User: The target is a FeoA-like domain protein from Methanomicrobiales, of a family associated with ferrous iron transport.

Its sequence is: MVPLSLMKTGDKVVVRAIQGTGHLAKTLGQLGIIIGIELTIIQKAKESVIVRIGESRYALGAGAASMVLVEPQI

The starting nanobody is: QVQLVESGGGLVQAGGSLRLSCAASGFTSSIQYMAWFRRAPGKEREFVAAINVRSGRTFYTDSVKGRFTISRDHAKNTVSLQMNSLRPEDTAVYYCAADTYDSVTGEWYDYWGQGTRVTVSA

In silico complex, binder last:
């Protein structure tokens, strides 16, 4: 597993771990970003990553994206 | 169980090169990724590079792309980090880590080495 921030636009990934404080994990969980969920990388910007979960899109700051560990789907 | 042993750390001048090595032993067939992390003085541990041991796919944090190369010797279960064009900000303790197929989800990498110190002088 590798940081979400290192994924490329179009990659499909599964969340394996969330590093950092329990507050970050709780905040991401309120968005549906939990261990086992599938994300698609929609866009990468300098300070953020836009992901899609089902029909919804979310912007994650670069710091938060570096704390989410994922498995790339091939 | 997996044991990781790092080597190759030391003191180098800026612009120089070092090669770190990590030897894995024990139940190594369960390893999915081998990775390098680093912790600079007064800072949190950060991801540097990883290699998927099955596919050979490599990953690098942006600050080291083009300067560092992770590679694997399949026959010896050894992972190396070739560090070129070193800068003072690369000064850190470098840790080898291994992630396994049967790891508990929610954790960082399951196995860690003790670390090897790299100091880059101006």
């Amino acid at each position: 597993m590798v940081p979400l921030s290192l994924m490329k636009t179009g990659d499909k990934v599964v969340v394996r771990a969330i590093q950092g404080t329990g507050h970050l994990a709780k905040t991401l969980g309120q968005l549906g970003i939990i261990i086992g969920i599938e994300l698609t990388i929609i866009q990468k910007a300098k300070e953020s990553v836009i992901v899609r979960i089902g029909e919804s899109r979310y912007a994650l700051g670069a710091g938060a994206a570096s704390m989410v560990l994922v498995e790339p789907q091939i | 169980q997996v044991q990781l042993v790092e080597s190759g750390g030391g003191l180098v001048q800026a612009g120089g090169s070092l090669r770190l090595s990590c030897a894995a032993s024990g139940f190594t067939s369960s390893i999915q990724y081998m990775a390098w992390f680093r912790r600079a003085p007064g800072k949190e541990r950060e991801f540097v590079a990883a290699i998927n041991v099955r596919s050979g796919r490599t990953f690098y944090t942006d600050s080291v792309k083009g300067r560092f190369t992770i590679s694997r010797d399949h026959a010896k279960n050894t992972v190396s980090l070739q560090m070129n064009s070193l800068r003072p900000e690369d000064t850190a303790v470098y840790y080898c880590a291994a992630d396994t197929y049967d790891s508990v989800t929610g954790e960082w990498y399951d196995y860690w080495g003790q670390g090897t110190r790299v100091t880059v002088s101006a």

Where is the site?

Reply: It spans the target's N-terminal Met1, Val2, Pro3, Leu6 and Met7, the stretch from Arg16 to Gly20, and the C-terminal Met67, Leu69, Glu71, Pro72 and Ile74. Numbering is sequential along each chain, without an antibody scheme. All structures and binding outcomes here are computed predictions, not laboratory measurements.

User: Calling the best design so far the parent, what do the binder changes p.Ala50Phe and p.Tyr109Met do?

Reply: Ala50 in CDR2 grazes target Val2, while Tyr109 in CDR3 rests on target Met1 and hydrogen-bonds to its backbone. By the model, this variant is far less likely to bind. No reliable pose emerges; crowding at position 50 is one possible cause.

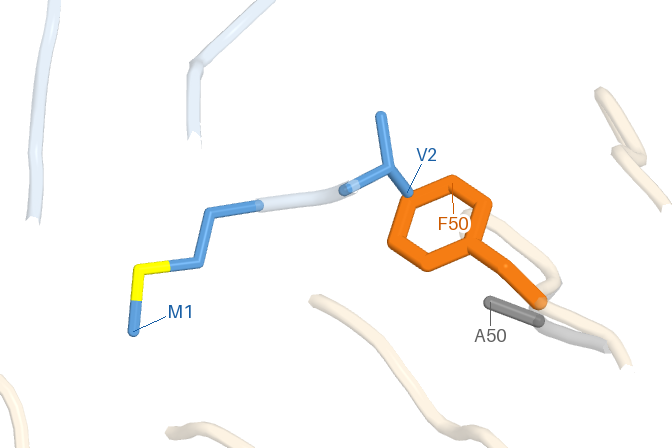
The change p.Ala50Phe is overlaid on the parent's pose, with the old side chain gray, the new one orange, and target Met1 and Val2 blue. Here and below, any dashes link polar atoms that lie close in one sampled model; only those that persist from model to model count as bonds in the text.

User: What about p.Gln32His with p.Tyr33Lys?

Reply: Both CDR1 residues hydrogen-bond to target Glu71, and Tyr33 also lies against target Met1, Val2 and Glu71. Predicted binding becomes far less likely, with no dependable pose. Lysine might seem suited to a glutamate, but the pair apparently cannot replace the original contacts.

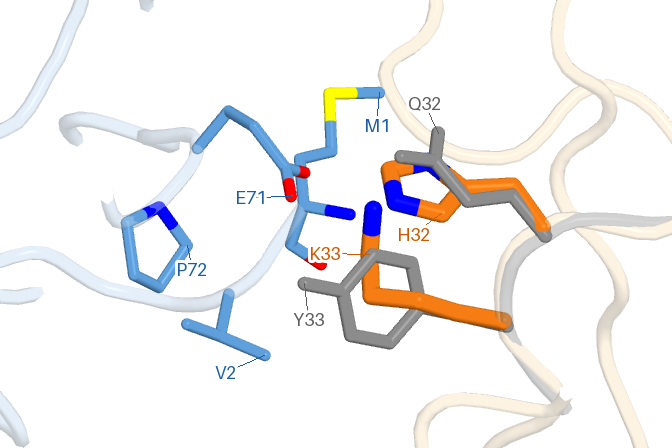
The changes p.Tyr33Lys and p.Gln32His appear on the parent's pose near target Met1, Val2, Glu71 and Pro72.

User: And p.Tyr33Met with p.Tyr109Phe?

Reply: Both tyrosines touch target Met1, with Tyr33 bonding to target Glu71 and Tyr109 to the Met1 backbone. The model finds the variant much less likely to bind and cannot place it. Losing both hydroxyls may matter.

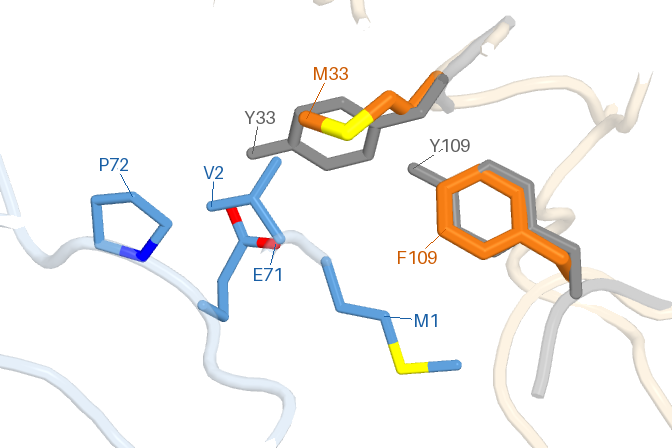
The changes p.Tyr33Met and p.Tyr109Phe appear on the parent's pose near target Met1, Val2 and Glu71.

User: How does p.Tyr33Trp with p.Asp99Leu fare?

Reply: Tyr33 bonds to target Glu71, and Asp99 in CDR3 to the backbone of target Met1. Binding is far less likely, by the model. There is no trustworthy pose, though leucine's side chain cannot supply aspartate's hydrogen bond.

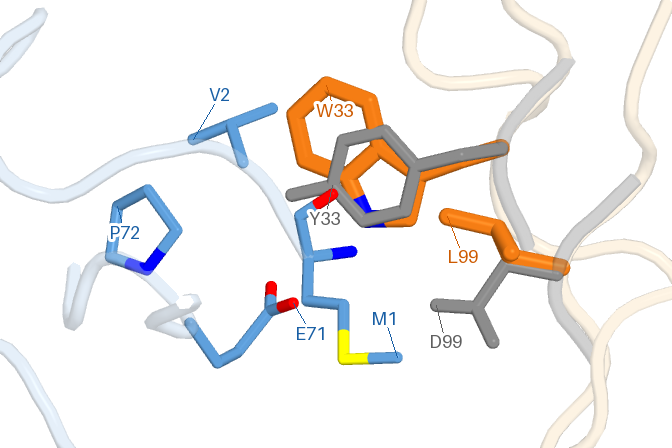
The changes p.Tyr33Trp and p.Asp99Leu appear on the parent's pose near target Met1, Val2 and Glu71.

User: What happens with p.Phe59Trp and p.Asp110Ile?

Reply: Phe59 in CDR2 sits against target Val2 and Met7; Asp110 in CDR3 has no steady contact. This variant is more likely to bind, by the model, and becomes the parent.

The pose shifts. Trp59 meets target Val2 and Pro72, while binder Ile110, Ala35 and Phe37 gather around target Met1. Binder Gln32 and Tyr33 lose their hydrogen bonds to target Glu71, and Tyr33 trades target Val2 for Pro72. Enclosing the greasy methionine plausibly outweighs those losses, although neither change can be credited alone.

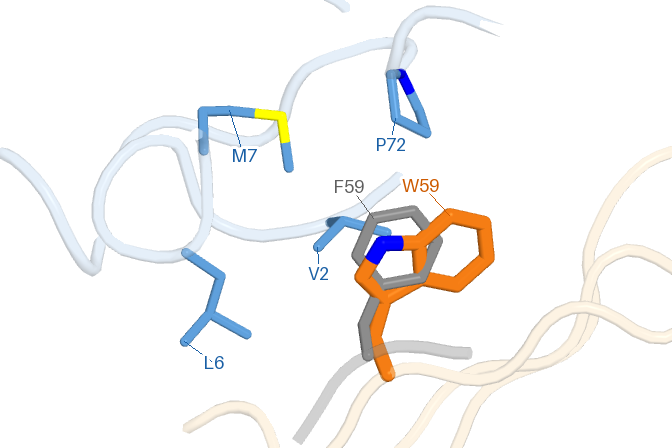
The change p.Phe59Trp is shown with target Val2, Leu6, Met7 and Pro72.

User: What about p.Tyr33Glu with p.Arg57Tyr?

Reply: Tyr33 now rests on target Met1 and Pro72, and Arg57 in CDR2 just brushes target Gln73. The prediction makes binding far less likely. Without a credible pose, the contacts do not explain why.

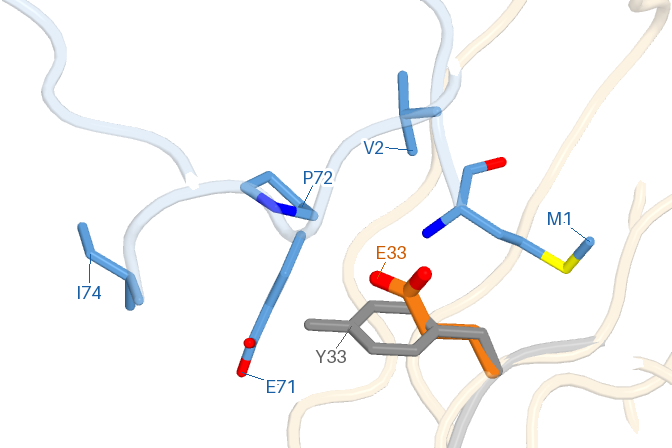
The change p.Tyr33Glu appears on the parent's pose near target Met1, Glu71 and Pro72.

User: And p.Ala50Phe with p.Asp99Gln?

Reply: Ala50 grazes target Val2; Asp99 now touches target Met1 and forms a salt bridge with target Arg16. The variant is much less likely to bind, by the model, and its placement is uncertain. Glutamine removes the bridge's negative charge, and phenylalanine may be too bulky.

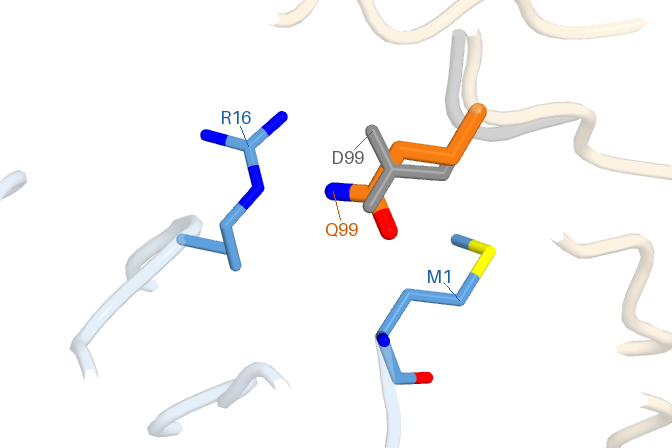
The change p.Asp99Gln appears on the parent's pose near target Met1 and Arg16.

User: How about p.Ala50Val with p.Arg57Tyr?

Reply: The old residues only skim target Val2 and Gln73, respectively. Modelled binding is far less likely, with no reliable pose. Position 50 may lack room even for valine, though that change is not isolated.

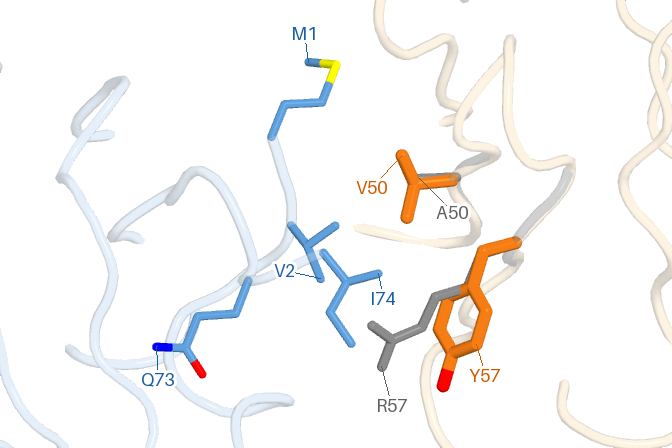
The changes p.Arg57Tyr and p.Ala50Val appear on the parent's pose near target Val2, Gln73 and Ile74.

User: What do p.Arg57Tyr and p.Tyr109Met do together?

Reply: Arg57 brushes target Gln73, and Tyr109 now scarcely reaches target Arg16. The model rates this variant more likely to bind, making it the parent. Tyr57 lies against target Ile74, Met109 stays marginal, and binder Tyr33 gains contact with target Glu71. An aromatic ring against isoleucine is a plausible source of the gain. It also suggests that the partner changes drove the earlier losses involving Tyr57.

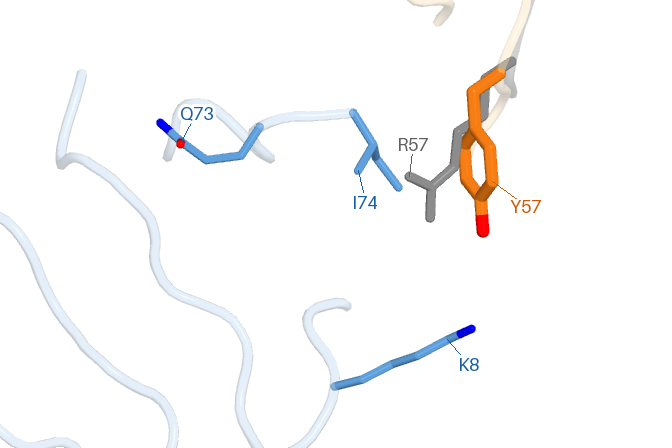
The change p.Arg57Tyr is shown with target Lys8, Gln73 and Ile74.

User: And p.Tyr33Thr with p.Tyr57Asp?

Reply: Tyr33 contacts target Glu71 and Pro72, and Tyr57 target Ile74. By the model, binding becomes far less likely. No pose is dependable; the short polar replacements may leave the target's C-terminal stretch poorly covered.

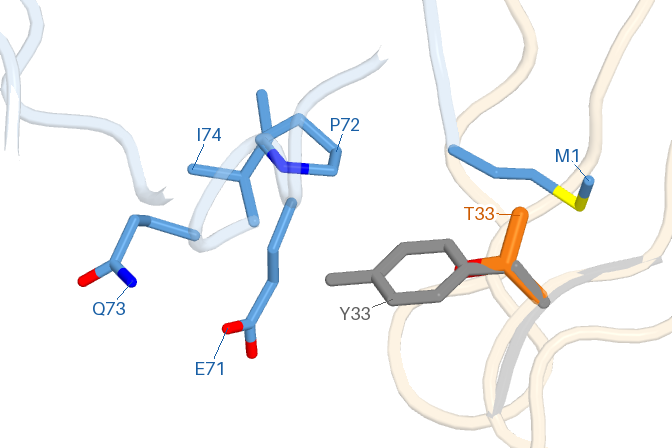
The change p.Tyr33Thr appears on the parent's pose near target Glu71, Pro72 and Ile74.

User: What about p.Tyr57Phe with p.Trp59Ser?

Reply: Both old residues touch target Ile74, and Trp59 also covers target Val2 and Pro72. This variant is much less likely to bind in the prediction and has no clear pose. Losing the large ring at 59 seems a likelier cause than losing a hydroxyl at 57.

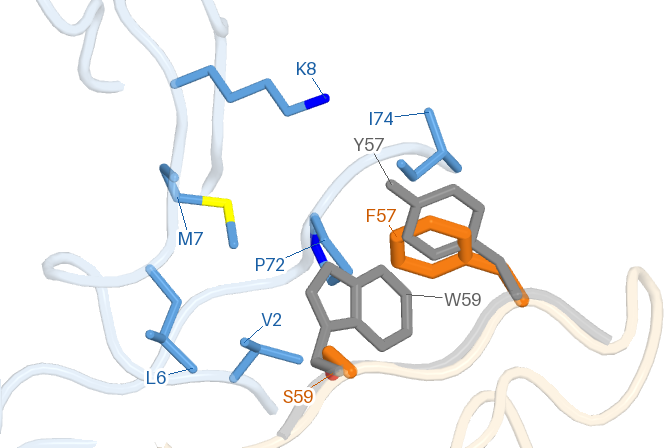
The changes p.Trp59Ser and p.Tyr57Phe appear on the parent's pose near target Val2, Pro72 and Ile74.

User: How does p.Tyr33Trp with p.Trp59Phe fare?

Reply: Tyr33 meets target Glu71 and Pro72; Trp59 meets target Val2, Pro72 and Ile74. The model judges binding far less likely and offers no firm placement. Both positions remain aromatic, so shape may matter, with tryptophan perhaps too large at 33.

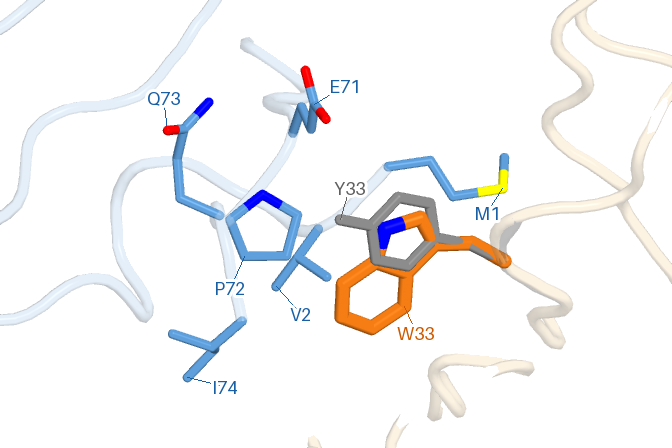
The change p.Tyr33Trp appears on the parent's pose near target Met1, Glu71 and Pro72.

User: And p.Tyr33Ala with p.Asp99Tyr?

Reply: Tyr33 leans on target Glu71 and Pro72, while Asp99 touches target Met1 and pairs with target Arg16. Binding is far less likely, by the model, with no reliable pose. Removing the salt bridge and shrinking residue 33 could each contribute.

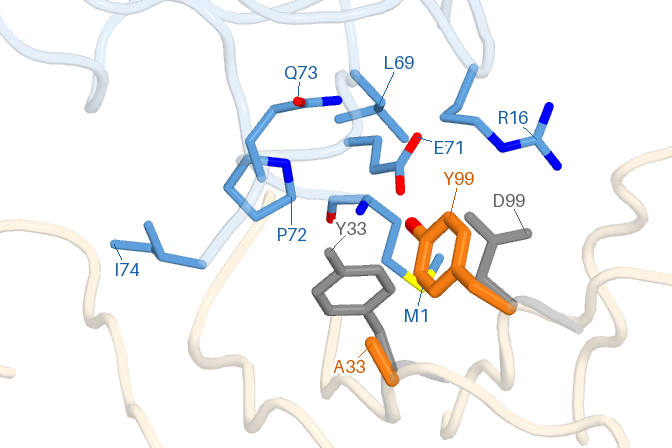
The changes p.Tyr33Ala and p.Asp99Tyr appear on the parent's pose near target Met1, Arg16, Glu71 and Pro72.

User: What happens with p.Asn52Val and p.Trp108His?

Reply: Asn52 in CDR2 hydrogen-bonds to the backbone of target Ile74, and Trp108 in CDR3 lies across target Arg16 and Glu71. The variant is predicted to be far less likely to bind. Its pose is unresolved, but valine's side chain cannot make that bond and histidine offers less surface, so either could be responsible.

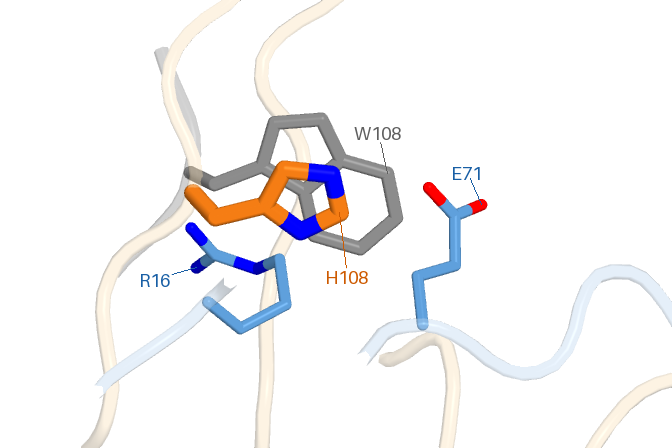
The change p.Trp108His appears on the parent's pose near target Arg16 and Glu71.

User: What about p.Tyr33Glu with p.Ser55Arg?

Reply: Tyr33 contacts target Glu71 and Pro72; Ser55 in CDR2 hardly reaches target Ile74. By the model, this variant is more likely to bind, and it becomes the parent. Glu33 hydrogen-bonds to the backbone of target Met1, and Arg55 settles against target Ile74. Binder Glu33 and Asp99 both sit near the negative target Glu71, so the new contacts presumably outweigh some repulsion.

Glu33 with Tyr57 fares badly in an earlier variant lacking Arg55 and Met109, so the effect of that pair depends on the rest of the binder.

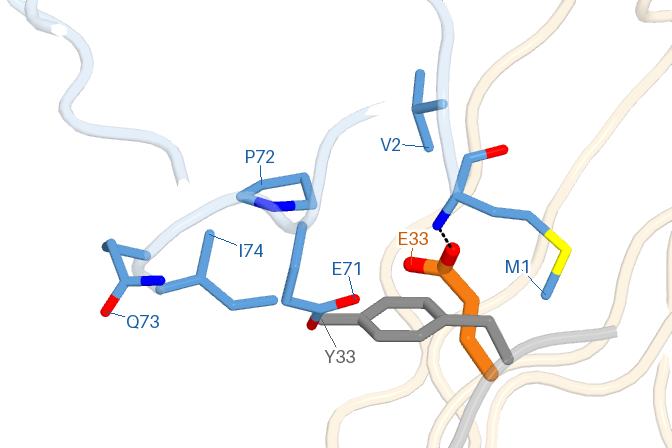
The change p.Tyr33Glu is shown with target Met1, Glu71, Pro72 and Ile74.

User: And p.Trp59Phe with p.Ile110Ser?

Reply: Trp59 rests on target Val2 and Pro72, and Ile110 on target Met1. The variant is about as likely to bind, by the model, so the parent stays. Phe59 keeps both contacts and adds target Met7, while Ser110 hydrogen-bonds to target Arg16. Binder Ala35, Ala97 and Asp99 lose their packing against target Met1, but Asp99 bonds to its backbone and touches target Glu71, and binder Arg45 gains a backbone hydrogen bond to target Gln19. Polar gains appear to balance lost packing.

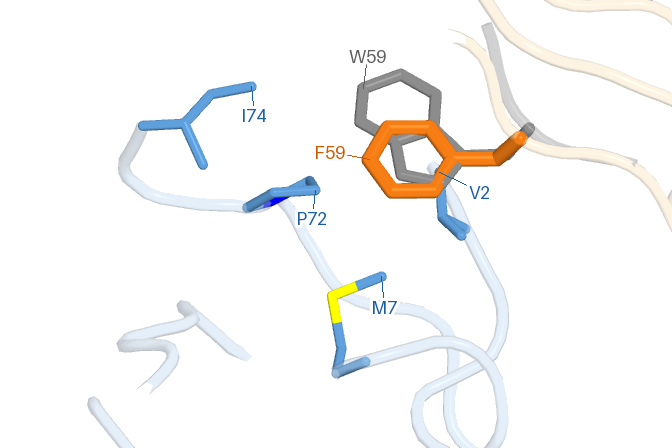
The change p.Trp59Phe is shown with target Val2, Met7, Pro72 and Ile74.

User: Which design comes out best overall?

Reply: The one carrying p.Tyr33Glu, p.Ser55Arg, p.Arg57Tyr, p.Phe59Trp, p.Tyr109Met and p.Asp110Ile. By the model, it is far more likely to bind than the start, with moderate confidence in its interface.

Its sequence is: QVQLVESGGGLVQAGGSLRLSCAASGFTSSIQEMAWFRRAPGKEREFVAAINVRRGYTWYTDSVKGRFTISRDHAKNTVSLQMNSLRPEDTAVYYCAADTYDSVTGEWMIYWGQGTRVTVSA

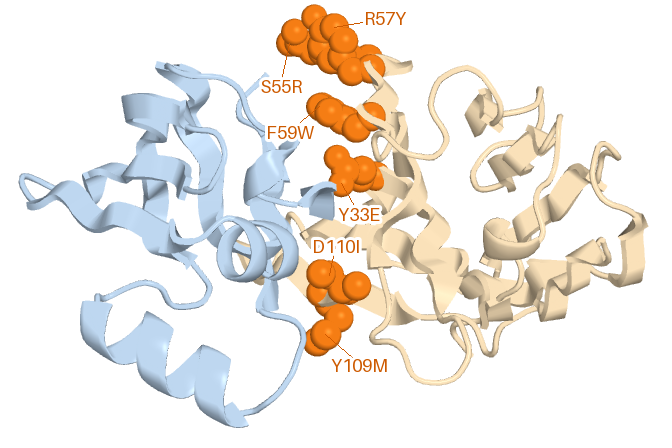
The whole final complex shows the target pale blue, the binder pale orange, and side chains differing from the start as orange spheres.

User: What does this target want from a binder?

Reply: The predictions favor a nonpolar pocket for target Met1, formed by binder Ala35, Phe37, Ala97 and Ile110, though serine at 110 is tolerated alongside Phe59. They favor aromatic rings at binder 47 and 59 over target Val2, Pro3, Leu6 and Pro72, and binder Asn52, Arg55 and Tyr57 around target Ile74. Target Arg16 suits the binder's acidic Asp99 and broad Trp108. At binder 33, glutamate can bond to the target's Met1 backbone, but is favored only in some company.

They argue against enlarging binder Ala50, removing the charge at 99, or placing small polar residues at 57, 59 or 108. Every variant pairs two changes, so these single-position lessons remain inferences.